Researcher: The target is a bacterial chorismate mutase: MVRGIRGAIDTPENTEKAILDSSEKLLRKMLELNQIETEAIAAIFFSLTPDLNATFPAKAARRMGLINVPLLHMQEIAVPEMMQRVIRILILANLNSDQRDIRHVYLENARQLRPDIAWEEEK
The starting nanobody, numbered sequentially along its chain: QVQLVESGGGLVQPRGSLRLSCAASGFISDILQMSWYRQAPGKEREMVSTINIPDGSINYSDSVKGRFTISRDNAKNTVYLHMNSLKPEDTAVYYCNAISRRGNPWGQGTQVTVSS

Modeller: All structures and binding outcomes here are predictions from modelled complexes, not measurements.

Researcher: In the first round, binder Asn104 in CDR3 grazes target Leu31 and Ile36. What does p.Asn104His do to the strength of the complex?

Modeller: It is predicted to weaken it greatly, so it is dropped. No reliable pose emerges; a rigid ring may fit poorly here.

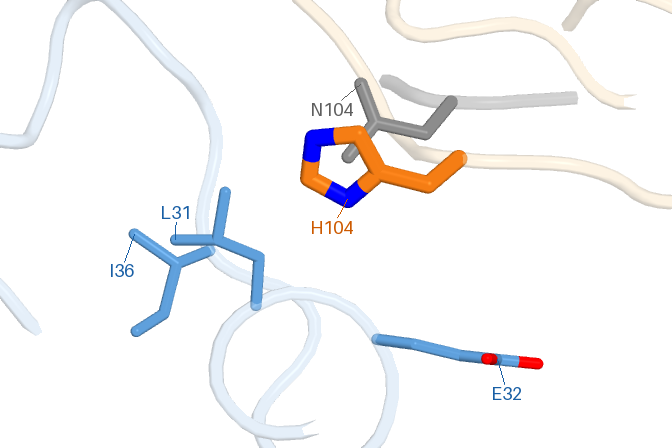
p.Asn104His near target Leu31, Glu32 and Ile36, with the old side chain gray, the new orange and target residues blue. Only one of the repeated predictions is pictured each time, with dashes for its possible hydrogen bonds; the description keeps to bonds found in a majority of the models.

Researcher: Binder Arg101 in CDR3 meets target Glu39 through packing, a salt bridge and a backbone hydrogen bond. Would p.Arg101Asn bind less well than the best design so far?

Modeller: Yes, far less well in the prediction, with no dependable pose. Short, neutral asparagine cannot supply the salt bridge, which may explain it.

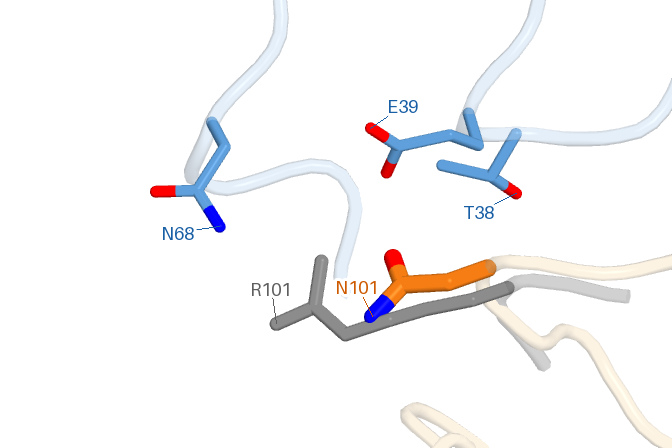
p.Arg101Asn near target Thr38, Glu39 and Asn68.

Researcher: Binder Asn59 in CDR2 rests against target Arg63. Is the interaction likely to be reinforced by p.Asn59Trp?

Modeller: No, likely badly undermined. The binder's placement becomes uncertain, perhaps because tryptophan is too bulky for this polar patch.

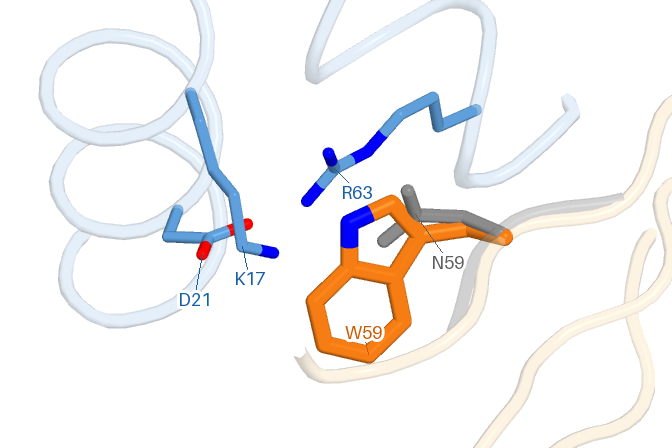
p.Asn59Trp, overlaid on the earlier pose, near target Lys17, Asp21 and Arg63.

Researcher: Does p.Asn59Trp/p.Asn104Ala, replacing both that Arg63 contact and the light touch on target Leu31 and Ile36, render the binder less effective?

Modeller: Yes, far less effective by prediction, again without a trustworthy pose. Tryptophan alone already does that, so we learn little about alanine.

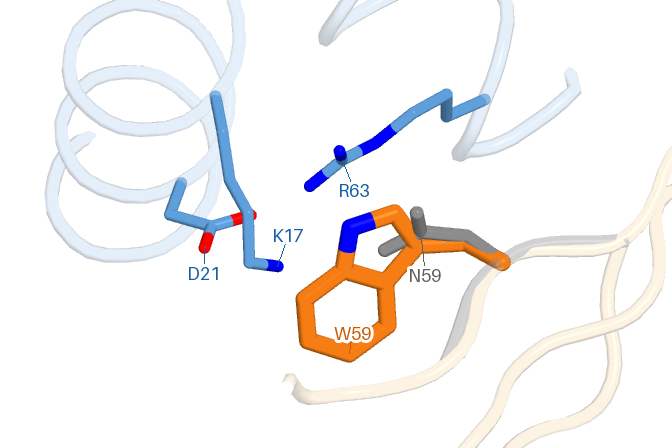
p.Asn59Trp from the paired change, overlaid on the earlier pose, near target Lys17, Asp21 and Arg63.

Researcher: Binder Ile99 in CDR3 lies against target Arg28 and Met64. Should I expect p.Ile99Val to leave binding intact, or change it?

Modeller: Expect a change, much for the worse. No convincing pose remains. Valine is only one carbon smaller, so close filling of this site may matter.

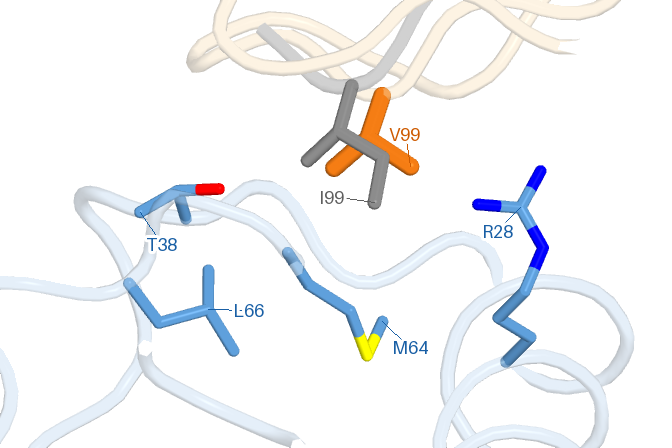
p.Ile99Val near target Arg28, Thr38, Met64 and Leu66.

Researcher: Binder Gly103 in CDR3 just brushes target Glu37. If I introduce p.Gly103Asn, does binding go down?

Modeller: No, predicted binding goes up, making this the best design so far and the basis for what follows. Asn103 has no consistent target contact, so contacts don't explain the gain.

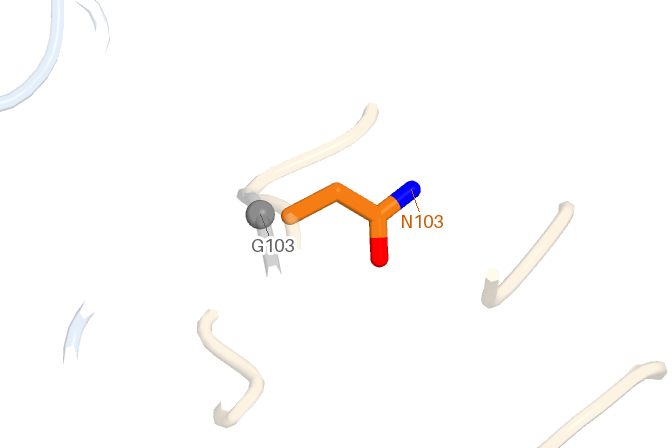
p.Gly103Asn, with no target residue close enough to draw.

Researcher: Binder Gln33 in CDR1 hydrogen-bonds to target Glu24, Arg28 and the Arg63 backbone, and touches Met64. Binder Asn52 in CDR2 bonds to the target's Arg62 and Arg63 backbone. What does p.Gln33Glu/p.Asn52Trp do to the complex?

Modeller: It weakens it sharply in the model, leaving no credible pose. Glutamate loses glutamine's hydrogen-bond donor and brings negative charge toward target Glu24, while tryptophan may crowd the backbone. Either could be responsible.

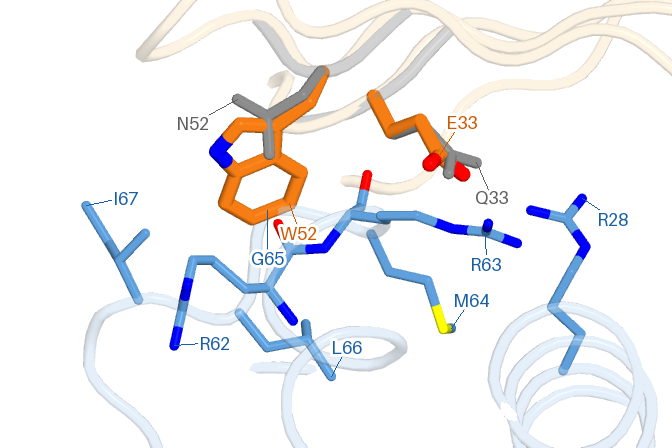
p.Gln33Glu/p.Asn52Trp, overlaid on the earlier pose, near target Arg28 and Arg62 through Ile67.

Researcher: Binder Pro54 in CDR2 has no stable target contact in this design. Would p.Pro54Arg bind less well than the best design so far?

Modeller: No, about as well by prediction, so it is not kept. Arg54 reaches target Ile67, but that contact apparently adds little.

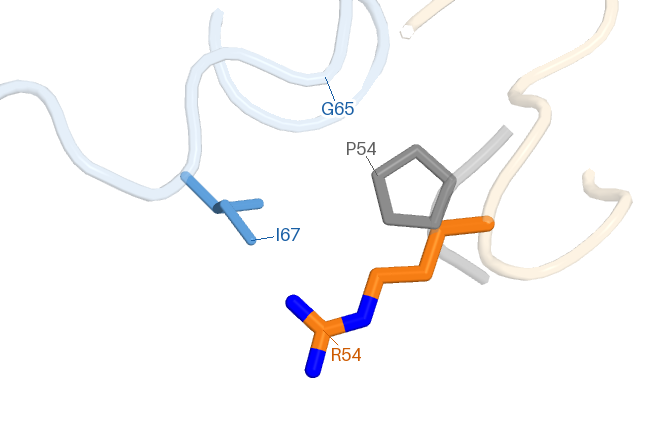
p.Pro54Arg near target Gly65 and Ile67.

Researcher: Binder Ser35 in CDR1 lightly touches target Arg28. Is the interaction likely to be reinforced by p.Ser35Arg?

Modeller: No, likely severely undermined, with no reliable pose. A long, positive side chain would plausibly crowd and repel target Arg28.

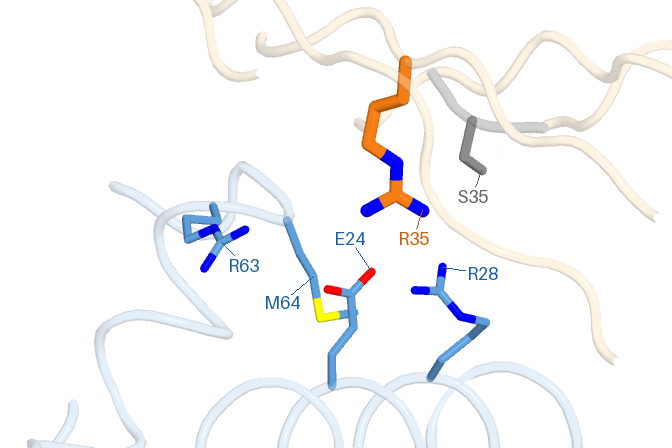
p.Ser35Arg near target Glu24, Arg28, Arg63 and Met64.

Researcher: Binder Ile99 still contacts target Arg28 and Met64. Does p.Ile99Pro render the binder less effective?

Modeller: Yes, much less effective in the prediction, and its placement is unresolved. Proline has less reach and removes a backbone hydrogen-bond donor, possibly distorting CDR3.

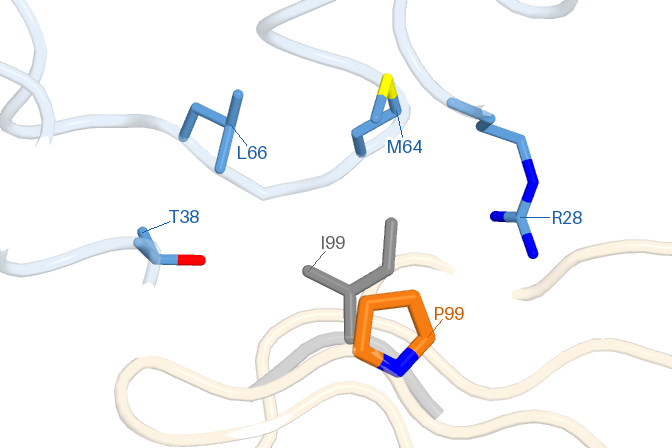
p.Ile99Pro, overlaid on the earlier pose, near target Arg28, Thr38, Met64 and Leu66.

Researcher: Alongside those Ile99 contacts, binder Arg101 packs and salt-bridges with target Glu39 and makes backbone bonds to Thr38 and Glu39. Should I expect p.Ile99Leu/p.Arg101Ile to leave binding intact?

Modeller: Expect a large change for the worse, with no dependable pose. Leucine reshapes the packing and isoleucine removes the charge, but their effects cannot be separated.

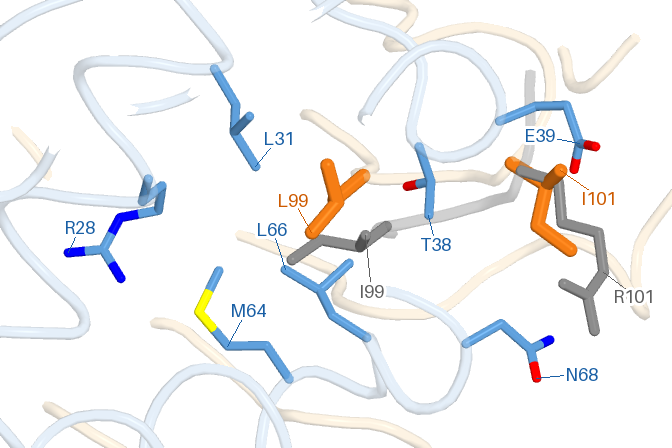
p.Ile99Leu/p.Arg101Ile near target Arg28, Leu31, Thr38, Glu39, Met64 and Leu66.

Researcher: Binder Asn104 now skims target Ile36 and Thr38. If I introduce p.Asn104Met, does binding go down?

Modeller: No, it is predicted to rise, and this becomes the best design so far. Met104 settles against target Arg28 and Leu31, although backbone bonds from binder Ser100 to target Thr38 and binder Arg101 to target Glu39 disappear. A flexible, nonpolar chain probably fits this helix surface better than asparagine or histidine.

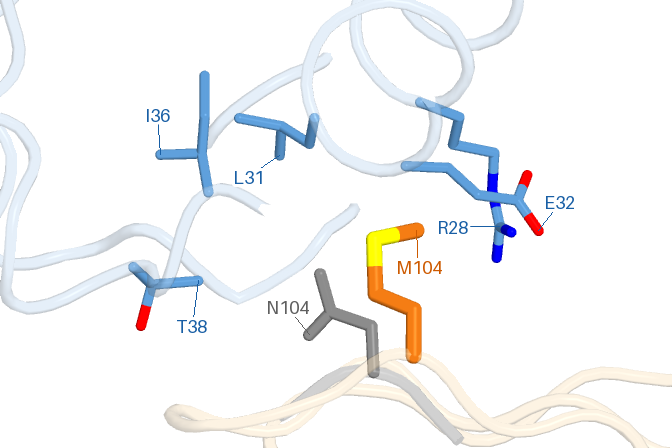
p.Asn104Met near target Arg28, Leu31, Glu32, Ile36 and Thr38.

Researcher: With binder Ile99 against target Arg28 and Met64, what does p.Ile99Met do to the strength of the complex?

Modeller: It weakens it greatly in the model. Met99 touches target Met64 and Leu66 but leaves Arg28. Binder Gln33, Ser35 and Asn52 lose hydrogen bonds to target Glu24, Arg28 and Arg62 respectively, suggesting that shape here affects the neighbouring polar network.

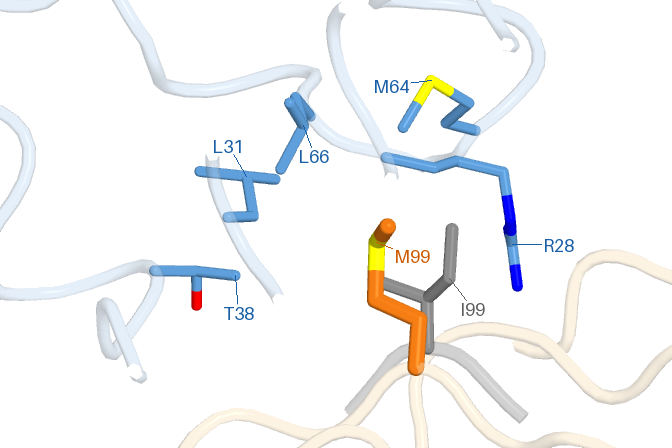
p.Ile99Met near target Arg28, Leu31, Thr38, Met64 and Leu66.

Researcher: Binder Leu32 in CDR1 sits against target Thr38 and Gly65. Would p.Leu32Ile bind less well than the best design so far?

Modeller: Yes, far less well by prediction. Ile32 keeps only Gly65, and binder Gln33, Asn52 and Tyr60 lose hydrogen bonds to target Glu24, Arg62 and Lys17 respectively. Branching nearer the backbone may disturb how the binder sits.

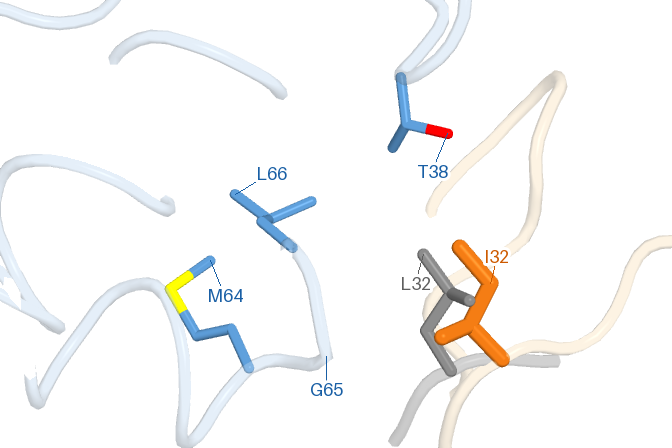
p.Leu32Ile near target Thr38, Met64, Gly65 and Leu66.

Researcher: Is the interaction likely to be reinforced by p.Ile99Asn, where the binder's isoleucine meets target Arg28 and Met64?

Modeller: No, likely strongly undermined. Asn99 hydrogen-bonds to the backbone of target Met64 and Gly65, but the pose shifts. Binder Leu32 loses its packing, and binder Tyr37 replaces Gln33 in bonding to target Glu24. New polar bonds seem a poor substitute for nonpolar filling.

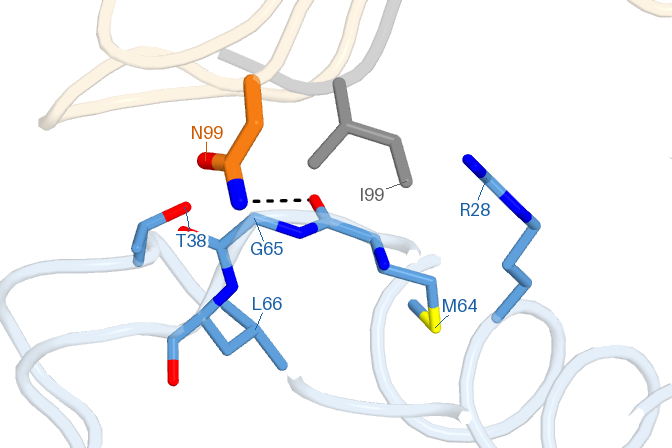
p.Ile99Asn near target Arg28, Thr38, Met64, Gly65 and Leu66.

Researcher: Binder Asn52 hydrogen-bonds to the backbone of target Arg62 and Arg63. Does p.Asn52Ser render the binder less effective?

Modeller: No, more effective in the prediction, so it joins the best design so far. Ser52 trades those bonds for packing against Arg63, and binder Asn59 gains a hydrogen bond to target Lys17. The smaller residue may let CDR2 settle more comfortably.

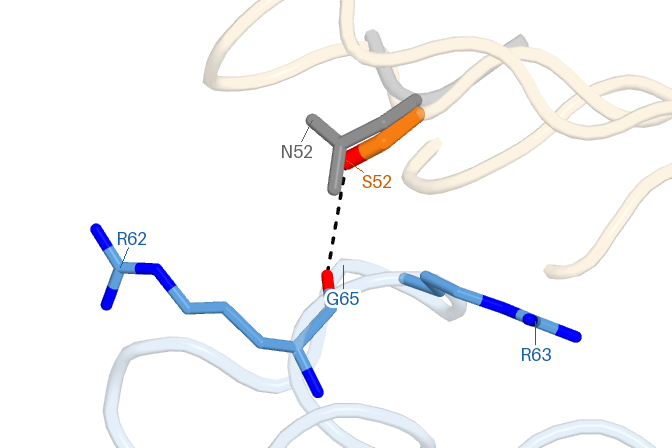
p.Asn52Ser near target Arg62, Arg63 and Gly65.

Researcher: Binder Pro54 now touches target Gly65 and Ile67, and binder Ile99 touches target Arg28 and Met64. Should I expect p.Pro54Arg/p.Ile99Phe to leave binding intact, or change it?

Modeller: Expect a change for the better, and both are carried forward. Phe99 spans target Leu31, Thr38, Met64 and Leu66. Arg54 touches target Ile67 but lies near the like-charged Arg62. Binder Arg102 gains packing on target Glu37, while binder Leu32 and Tyr37 lose packing on target Thr38 and Arg28, and the Arg101 salt bridge goes.

The broad ring may fill this largely nonpolar patch as the other replacements could not. Arg54 alone made little difference earlier, but in another design, and Phe99 never appears alone, so credit stays with the pair.

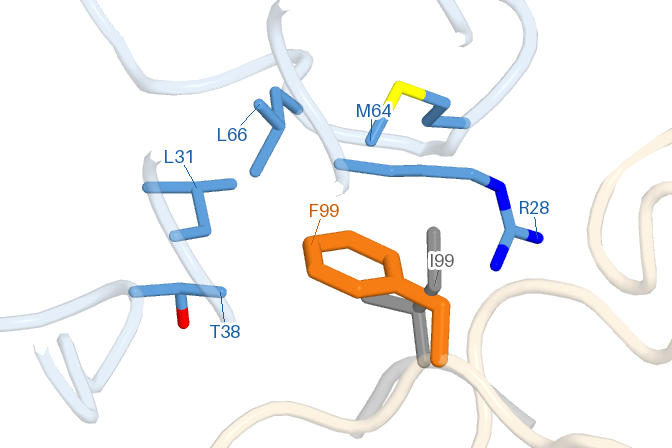
p.Ile99Phe from the paired change, near target Arg28, Leu31, Thr38, Met64 and Leu66.

Researcher: Binder Arg102 in CDR3 leans on target Glu37. If I introduce p.Arg102Met, does binding go down?

Modeller: Yes, predicted binding drops steeply, so arginine stays. Met102 still touches Glu37, but binder Ser35 loses its hydrogen bond to target Arg28. Positive charge may help beside the glutamate, though no salt bridge is modelled.

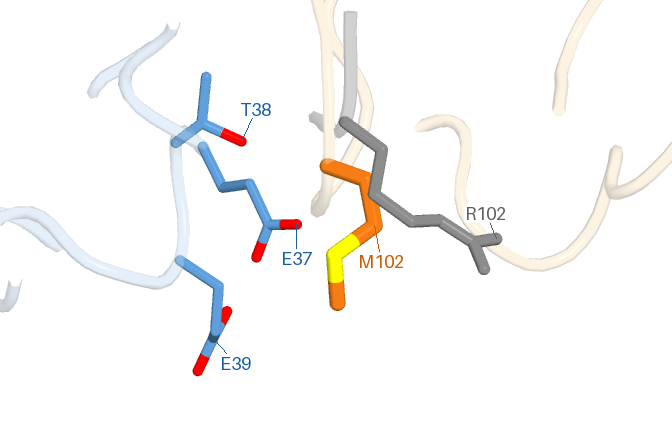
p.Arg102Met near target Glu37, Thr38 and Glu39.

Researcher: Which design is best overall?

Modeller: The one carrying p.Asn52Ser/p.Pro54Arg/p.Ile99Phe/p.Gly103Asn/p.Asn104Met, predicted to bind far better than the start, with a confidently modelled interface: QVQLVESGGGLVQPRGSLRLSCAASGFISDILQMSWYRQAPGKEREMVSTISIRDGSINYSDSVKGRFTISRDNAKNTVYLHMNSLKPEDTAVYYCNAFSRRNMPWGQGTQVTVSS

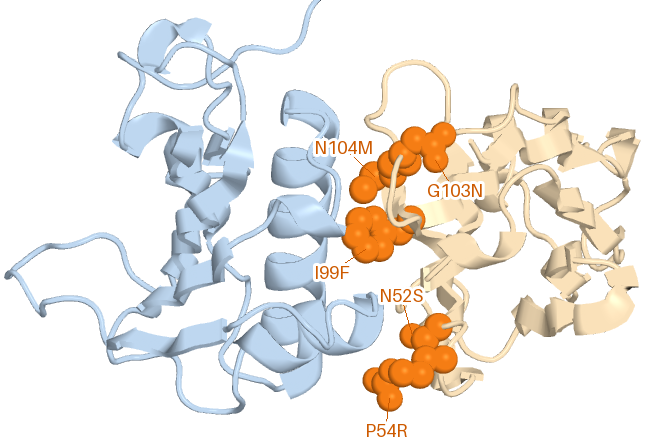
The final complex, with the target pale blue, the binder pale orange and side chains that differ from the start as orange spheres.

Researcher: What does this target want from a binder?

Modeller: The predictions favor a polar network beside well-fitted nonpolar packing. Binder Gln33, Ser35 and Asn97 hydrogen-bond to target Arg28, with Gln33 also reaching Glu24. Binder Asn59 bonds to target Lys17 and Asp21. From the framework, Glu44 pairs with target Arg111, Trp106 with Glu32 and the Tyr60 backbone with Lys17.

For packing, they favor binder Phe99, accompanied by Arg54, over the target's Leu31, Met64 and Leu66 patch, flexible Met104 against target Arg28, and Leu32 against target Gly65. They also favor small serine at binder position 52, asparagine at 103, and arginines at 101 and 102 beside the target's acidic Glu37 to Glu39 stretch.

They argue against bulk at binder position 59, arginine at 35, isoleucine at 32, histidine at 104, and removing the charge at 101 or 102. At 99, smaller or polar residues and methionine all fare poorly, so hydrophobicity seems to help only when the shape fits.